Mutating a minibinder against an aminotransferase

The starting design is a helical minibinder of 92 residues that lays its third and fourth helices against a class I/II-fold aminotransferase, a pyridoxal phosphate-dependent enzyme. Every structure and binding effect described here is predicted by computer rather than measured.

Target sequence: MPAEPASVVCPPPAHEEAGTGGDLLHHTDDRSPLPRPDWLDRSLRDGVAACTSYPDPTVAQRAVARRHDRRTEDVLVTAGATEASFLLARARPWQRPVVVHPQLTTPDVALRAAGRTSIHVLCRPGNGFALEPDSIPADADLVVIGNPADPTGRLHPAATIRALCRPGRVVVVDESFMDFVPGQPDGLAGHRVTGLLVIRTLAKLWSMPGIPAGYVIGDPAVLADLRAQQPPWSVSTPALHAIAATAGPEAAREAVRRARRTEQHRRILVDGLSELGVEVTASSAPFVLARLGSAARILRGQGIAVRRVDTVPGLDDTWIRITVPEPPVTRHLIAALGVHTAWR

Starting binder sequence: MSEEEKLKKAKKMLDLVLKEVKDEEEYKKAKKKMEAARDAEGLVEQVRYYLLYYIVSNPDLSKEKREKLRKVRLIVDSDPSEALRLLEEVLG

In silico complex, binder last:
């Protein structure tokens, strides 16, 4: 018998998200506006040159472990966050898998491909899409959370997420955008908690979605179940070189610079939208969620990457995700919205 | 107010706001459009445009100045004399 009444919203069919590349098309607009650093491009080229041997993840795993003050057995390198989600979905016979929305729908797609139906817990706009822990079913054996979430930009407190961990439950935090949070005070990659996993990717801050590269870090017993599902050599040598390079101290300094730059530019955008009375959610991501769905044409006319979010559980077509632009673009955007008032 | 008077006030308001535009290419483009204008309606729209441009460019504006500029944006069509007076007070 189900533990909850039928108030839980079922997600749309997975093939609409997976088969069209919709998230991938919109995520190409998530890239940092800054070019990849020369040291990262060199590392990728060195990886291509080394492709006459099978991939060896050892150096990348050690580098990631060192970055996060973890043991090597706490790290699994993956072909991006997408591989991590699909490994997770197959890792155990999940009975009550919960996905906290709004967020990326990749976990729903992965669970459906593994023959599971995800249970949705919806964060609401009235409190800035804050997670309410009591809304998680007590019998959830998997909980998947984005932090910061895409598309809301909501940063959840680490303590709130840790409090969800309990015997018989795995909590997975997709931290694909955590490198955009200066200092990462709510990052969980360095936290040793039974049943906790954290997903990281190079696709966003480092602008390399075309070479899937990432890792999962957390409870080694759960990681062993993911590893059992992973094809041998699924992570390419260029991806492994990039994972190792981005785990180093030069990369750490550059990531902080980019995060602070994005924070400043996001502040300009949010203040400008507030000047127009636009509802914008508080964000720690390189994008904001704004009640501007009717203004998409104006935004695109200003060269701003926007994403439809009406297919994301908990959102509708009154919302749009706006990638944080450079300040001159923001000035023109706010000015244009202010004079072209048909969107109101 | 005559159409000639409305045009003259709109040009004066826009000139005040454009003096605050530090991007040289943007200033030149806007100034050229202002000087070619033949009616006030298009210039009033440009005053609103560049006021918002200015507000976004200047995060350190006092609350008092920001409120006065918001009022200008609201009344520039209906009360251009008061809009101009407020603009001169804030930017003059």
């Amino acid at each position: 018998m189900p533990a909850e009444p039928a108030s839980v919203v079922c997600p749309p069919p997975a093939h609409e998200e997976a088969g069209t590349g919709g998230d991938l098309l919109h995520h190409t607009d998530d890239r940092s506006p800054l070019p990849r650093p020369d040291w990262l491009d060199r590392s990728l080229r060195d990886g291509v040159a080394a492709c006459t041997s099978y991939p060896d993840p050892t150096v990348a795993q050690r580098a990631v472990a060192r970055r996060h003050d973890r043991r090597t057995e706490d790290v699994l390198v993956t072909a991006g966050a997408t591989e991590a989600s699909f490994l997770l979905a197959r890792a155990r016979p999940w009975q009550r898998p919960v996905v906290v929305h709004p967020q990326l729908t990749t976990p729903d797609v992965a669970l459906r491909a593994a023959g599971r139906t995800s249970i949705h817990v919806l964060c609401r706009p009235g409190n800035g899409f804050a997670l309410e822990p009591d809304s998680i079913p007590a019998d959830a054996d998997l909980v998947v959370i984005g932090n910061p979430a895409d598309p809301t930009g909501r940063l959840h407190p680490a303590a709130t997420i840790r409090a969800l961990c309990r015997p018989g439950r795995v909590v997975v935090v997709d931290e694909s955008f955590m490198d955009f949070v200066p200092g990462q005070p709510d990052g969980l990659a360095g936290h040793r908690v039974t049943g906790l996993l954290v997903i990281r990717t190079l696709a966003k801050l480092w602008s390399m979605p075309g070479i899937p590269a990432g890792y999962v870090i957390g409870d080694p017993a759960v990681l062993a179940d993911l590893r059992a599902q992973q094809p041998p050599w699924s992570v390419s040598t260029p991806a492994l070189h990039a994972i190792a390079a981005t785990a180093g101290p030069e990369a750490a300094r550059e990531a902080v610079r980019r995060a602070r730059r994005t924070e400043q530019h996001r502040r300009i955008l949010v203040d400008g939208l507030s000047e127009l009375g636009v509802e914008v959610t508080a964000s720690s991501a390189p994008f904001v969620l704004a009640r501007l769905g009717s203004a998409a044409r104006i935004l695109r006319g200003q060269g701003i990457a926007v994403r439809r979010v009406d297919t994301v559980p908990g959102l509708d077509d009154t919302w749009i995700r706006i990638t944080v632009p450079e300040p001159p673009v923001t000035r023109h955007l706010i000015a244009a919205l202010g004079v072209h008032t048909a969107w109101r | 107010m005559s159409e000639e008077e409305k045009l003259k006030k709109a040009k004066k308001m826009l000139d005040l706001v454009l003096k605050e535009v530090k991007d040289e290419e943007e200033y030149k483009k806007a100034k050229k459009k202002m000087e070619a204008a033949r009616d006030a309606e298009g210039l009033v729209e440009q005053v609103r445009y560049y006021l918002l441009y200015y507000i976004v460019s200047n995060p350190d504006l006092s609350k008092e100045k920001r409120e006065k500029l918001r009022k200008v944006r609201l009344i520039v069509d209906s009360d251009p004399s008061e809009a101009l007076r407020l603009l001169e007070e804030v930017l003059g």

Residues with three-digit numbers belong to the target, and the rest to the binder. Binder helix 3 forms the middle of the interface. E45 rests on V339, while Y49 hydrogen bonds to H332 and lies across A335, A336 and V339. L52 sits among L276, I334, A335 and G338. Further along, Y53 meets R331 and H332, I55 leans on E275, V56 touches R331 and I334, and S57 hydrogen bonds to R331.

On one flank, E26 of helix 2 touches H332. On the other, R66, R70 and R73 of helix 4 form salt bridges with E275. Each candidate is made from, and compared with, the parent sequence, meaning the best design up to that point.

1. The first candidate combines Y53F and R66N. Y53 lies against the target's R331 and H332, and R66 pairs with E275. The modelled interaction gets much weaker, and the binder can no longer be placed reliably. Losing the tyrosine hydroxyl, the arginine's charge or both could be responsible, but the pair does not separate them.

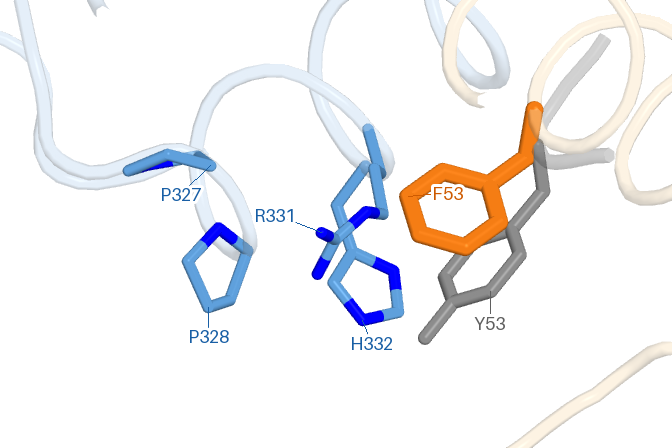
Y53F laid onto the parent's pose near P327, P328, R331 and H332, with the old side chain gray, the new one orange and target residues blue. In every panel, a dashed line is a polar contact in that particular model; some don't hold up in repeat predictions, and the text doesn't count them.

2. L7K replaces a leucine in helix 1 that has no lasting contact with the target. The mutation is computed to be favorable, and this candidate becomes the parent sequence. K7 makes no lasting contact either, although E26 gains a hydrogen bond to H332. The effect is presumably indirect, and the contacts do not show how it arises.

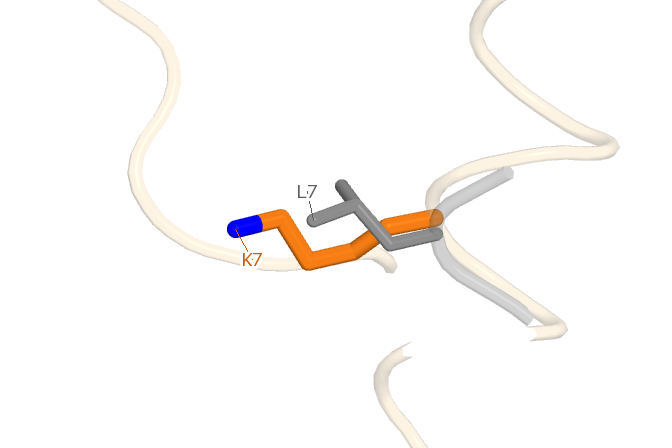
L7K on the binder, with no target residue near enough to be drawn.

3. K11R and S57T change a helix 1 lysine that stays clear of the target and the serine that hydrogen bonds to R331. Together they are computed to be strongly unfavorable. No dependable pose emerges. Threonine keeps a hydroxyl, but its extra methyl group might crowd R331 or strain the helix, and a contribution from K11R cannot be excluded.

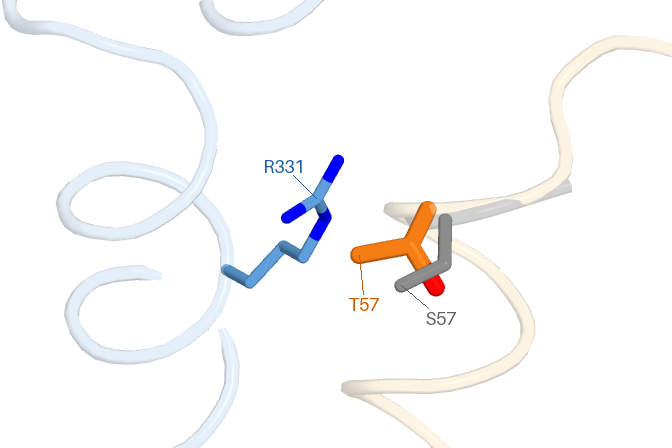
S57T superimposed on the parent's pose, beside target R331.

4. E26A removes the glutamate that touches and hydrogen bonds to H332, while E45D shortens the one resting on V339. The modelled interaction gets weaker. A26 only grazes H332, and D45 still meets V339. The cost may come from the lost hydrogen bond, or from offering a hydrophobic valine a shorter acidic side chain that is also less suited to a helix.

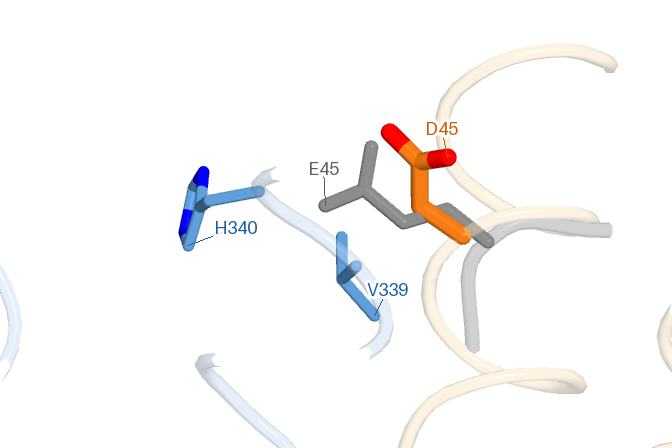
E45D with target V339 and H340.

5. Y49F takes the hydroxyl off the tyrosine that hydrogen bonds to H332 and covers A335, A336 and V339. This is computed to be unfavorable. The ring still touches all those residues, but the hydrogen bond is gone. Y53 also loses contact with H332, and R73 trades its E275 salt bridge for a hydrogen bond to the G338 backbone. Since the ring's packing survives, the hydroxyl seems to matter in its own right.

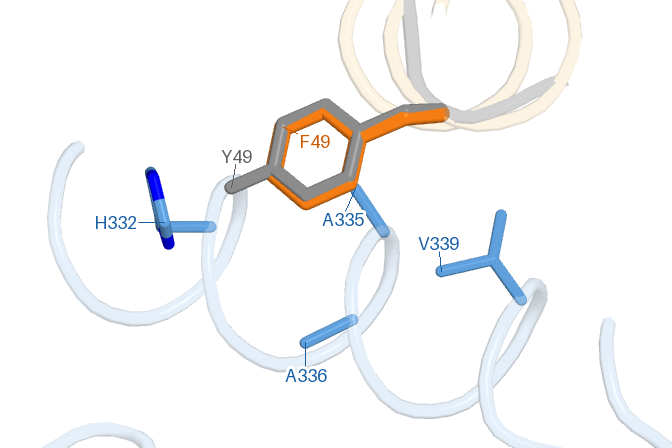
Y49F with target H332, A335, A336 and V339.

6. R70F puts an aromatic ring in place of a helix 4 arginine that lies against E275 and forms a salt bridge with it. The result is a far weaker modelled interaction, with no trustworthy placement of the binder. Phenylalanine offers a carboxylate neither an opposite charge nor a hydrogen bond, which probably explains the loss.

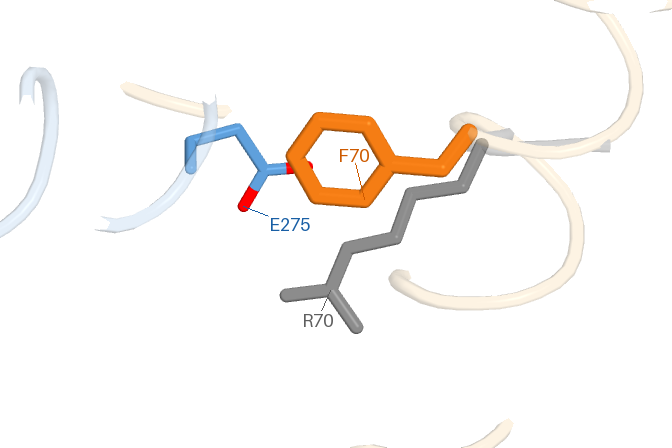
R70F laid onto the parent's pose, beside target E275.

7. V56M lengthens the side chain that sits against R331 and I334. The modelled interaction weakens. M56 keeps both neighbors and also reaches G272, while R73 moves from E275 to the backbone of G338. Touching more of the target does not ensure a better fit: this space may suit a compact valine more than a long, flexible methionine.

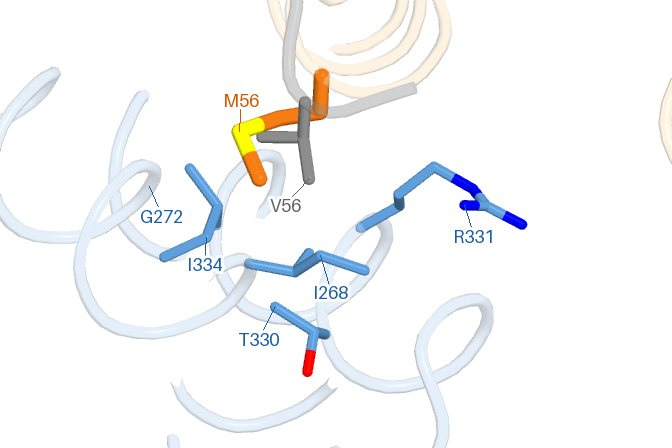
V56M among target I268, G272, T330, R331 and I334.

8. Y53F now comes with V56L. Both original residues touch R331, with Y53 also meeting H332 and V56 meeting I334. The pair is computed to be highly unfavorable, and the pose is too uncertain to read contacts from. Both candidates containing Y53F fare badly, which casts suspicion on it without isolating it. Leucine could also be too large at position 56, as methionine may be.

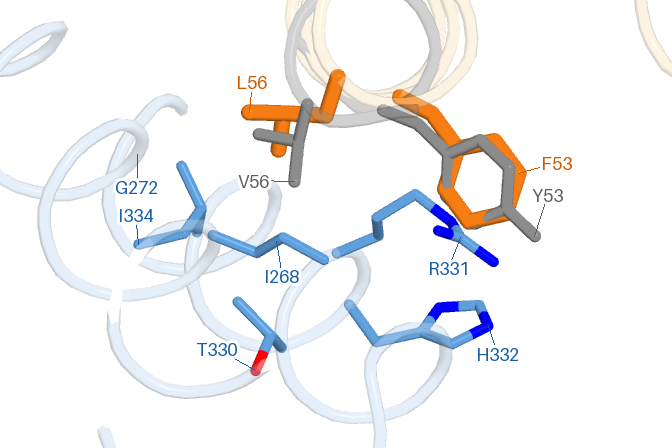
V56L and Y53F with target I268, G272, T330, R331, H332 and I334.

9. V17I enlarges a helix 1 residue with no regular target contact, and E45M replaces the glutamate on V339. The modelled interaction gets stronger, so both mutations join L7K in the parent sequence. I17 stays out of the interface, and M45 lies against V339. R73 loses its salt bridge and ends up near the target's R344, which carries the same charge. Methionine is plausibly a better partner for valine than either acidic residue, though V17I may share the credit.

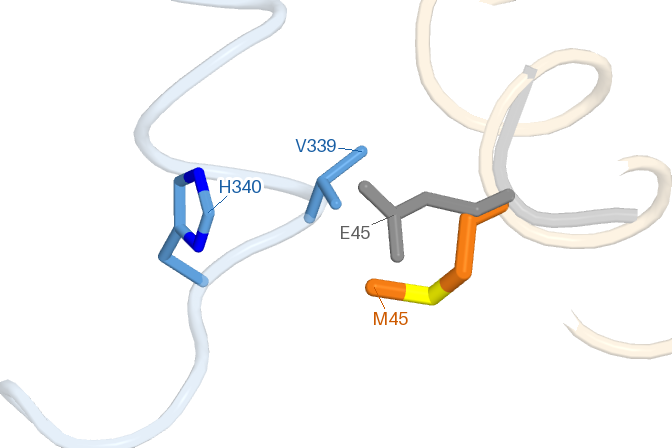
E45M with target V339 and H340.

10. I55K places a positive charge where isoleucine leans on E275. In the model, the interaction becomes much weaker. K55 does touch E275 and form a salt bridge with it, but R66 and R70 both lose theirs. The lysine appears to displace the arginines from a glutamate that is already well supplied with partners.

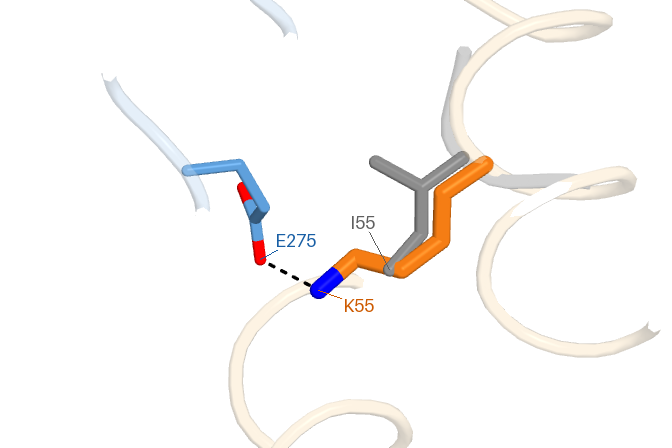
I55K beside target E275.

11. R66Q exchanges an arginine paired with E275 for a neutral, polar residue. The exchange is computed to be unfavorable. Q66 has no persistent target contact, and I55 also comes away from E275. R73 leaves R344 and returns to the glutamate, but this apparently cannot make up for what R66 provides.

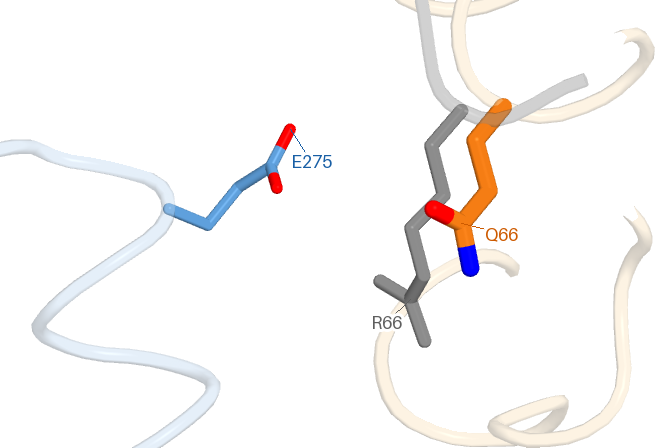
R66Q with target E275.

12. E26A and L52A trim the glutamate that hydrogen bonds to H332 and the leucine now touching L276, A335 and G338. The modelled interaction is essentially unchanged, and the parent sequence is kept. A26 loses hold of the target, and A52 only brushes I334, A335 and G338. The binder shifts, bringing R48 onto V339, Y53 onto A335 and R73 from R344 to the G338 backbone, while S57 loses its hydrogen bond. These new contacts may offset the missing ones.

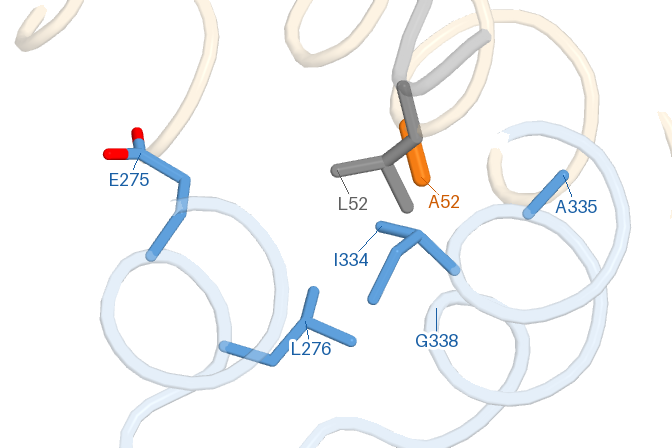
L52A among target E275, L276, I334, A335 and G338.

13. I55R and S57W replace the isoleucine against E275 and the serine bonded to R331. The modelled interaction weakens sharply, leaving no credible bound pose. Arginine might compete for E275 as lysine seems to at this position, and tryptophan might be too bulky beside R331. Either could account for the result.

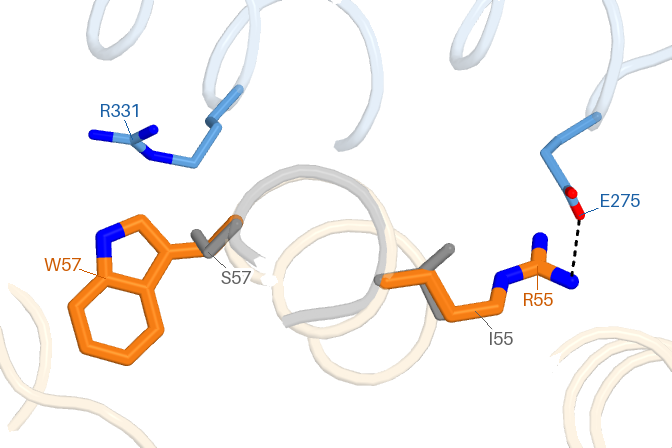
I55R and S57W superimposed on the parent's pose, with target E275 and R331.

14. L52V shortens the leucine facing L276, A335 and G338 while keeping the position hydrophobic. It is computed to be favorable and enters the parent sequence. V52 keeps those contacts and adds I334. R48 settles on V339, and R73 leaves R344 to rest on G338 and hydrogen bond to its backbone, while S57 releases R331. Valine may let the helices sit closer while preserving the packing that alanine mostly gives up.

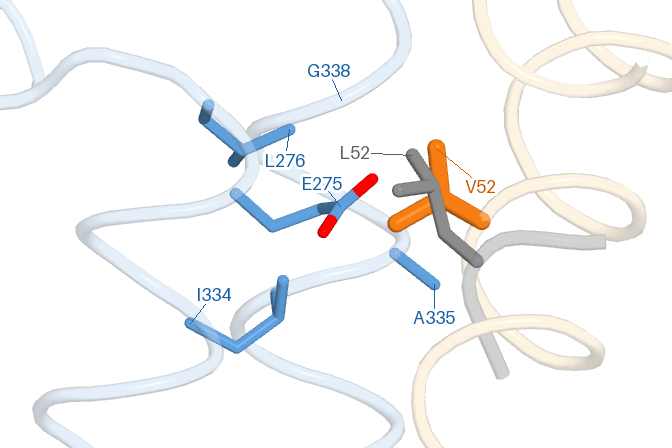
L52V among target E275, L276, I334, A335 and G338.

15. R73E reverses the charge of the arginine that now rests on G338 and hydrogen bonds to the backbones of G338 and H340. The modelled interaction gets far weaker, and the binder's position becomes uncertain. The target helix ends here, where exposed backbone carbonyls tend to welcome a positive hydrogen bond donor. Glutamate cannot donate those bonds and is probably repelled.

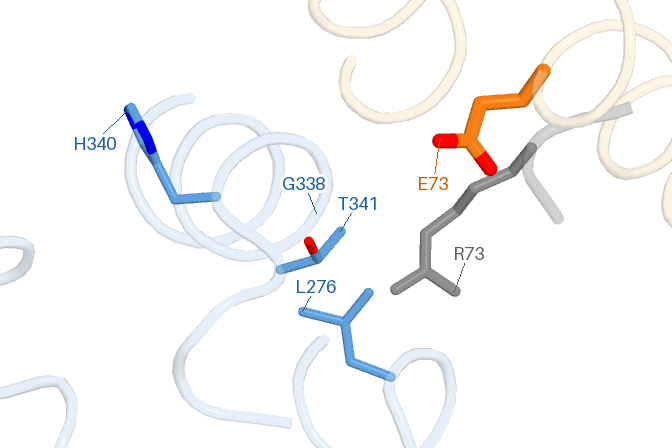
R73E laid onto the parent's pose, with target L276, G338, H340 and T341.

The best design of the series is candidate 14, which carries L7K, V17I, E45M and L52V. Its modelled interaction is far stronger than that of the starting design, and its interface is predicted with confidence.

Final binder sequence: MSEEEKKKKAKKMLDLILKEVKDEEEYKKAKKKMEAARDAEGLVMQVRYYLVYYIVSNPDLSKEKREKLRKVRLIVDSDPSEALRLLEEVLG

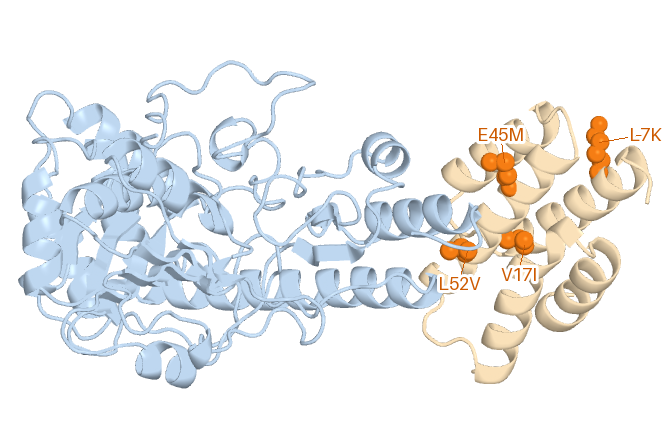
The whole final complex, with the target pale blue, the binder pale orange and the side chains that differ from the start as orange spheres.

The predictions favor a binder helix that fits closely against the target's stretch from R331 to V339. That means compact hydrophobic residues in the middle, with valine the best tried at both 52 and 56. Position 49 prefers tyrosine, whose ring covers the alanines while its hydroxyl bonds to H332. Tyrosine at 53 and methionine at 45 also look preferable, although neither position is changed alone. E26 on H332, R48 on V339 and L74 on T341 complete the edges. The S57 hydrogen bond appears dispensable, but both candidates with a larger residue there fare badly, each alongside another mutation.

Beside this core, the predictions favor arginines at 66 and 70 to pair with E275, an uncharged isoleucine at 55 next to them, and an arginine at 73 to meet the backbone at the end of the target helix. They argue against removing or reversing those charges, adding a rival positive charge at 55, or lengthening the side chain at 56.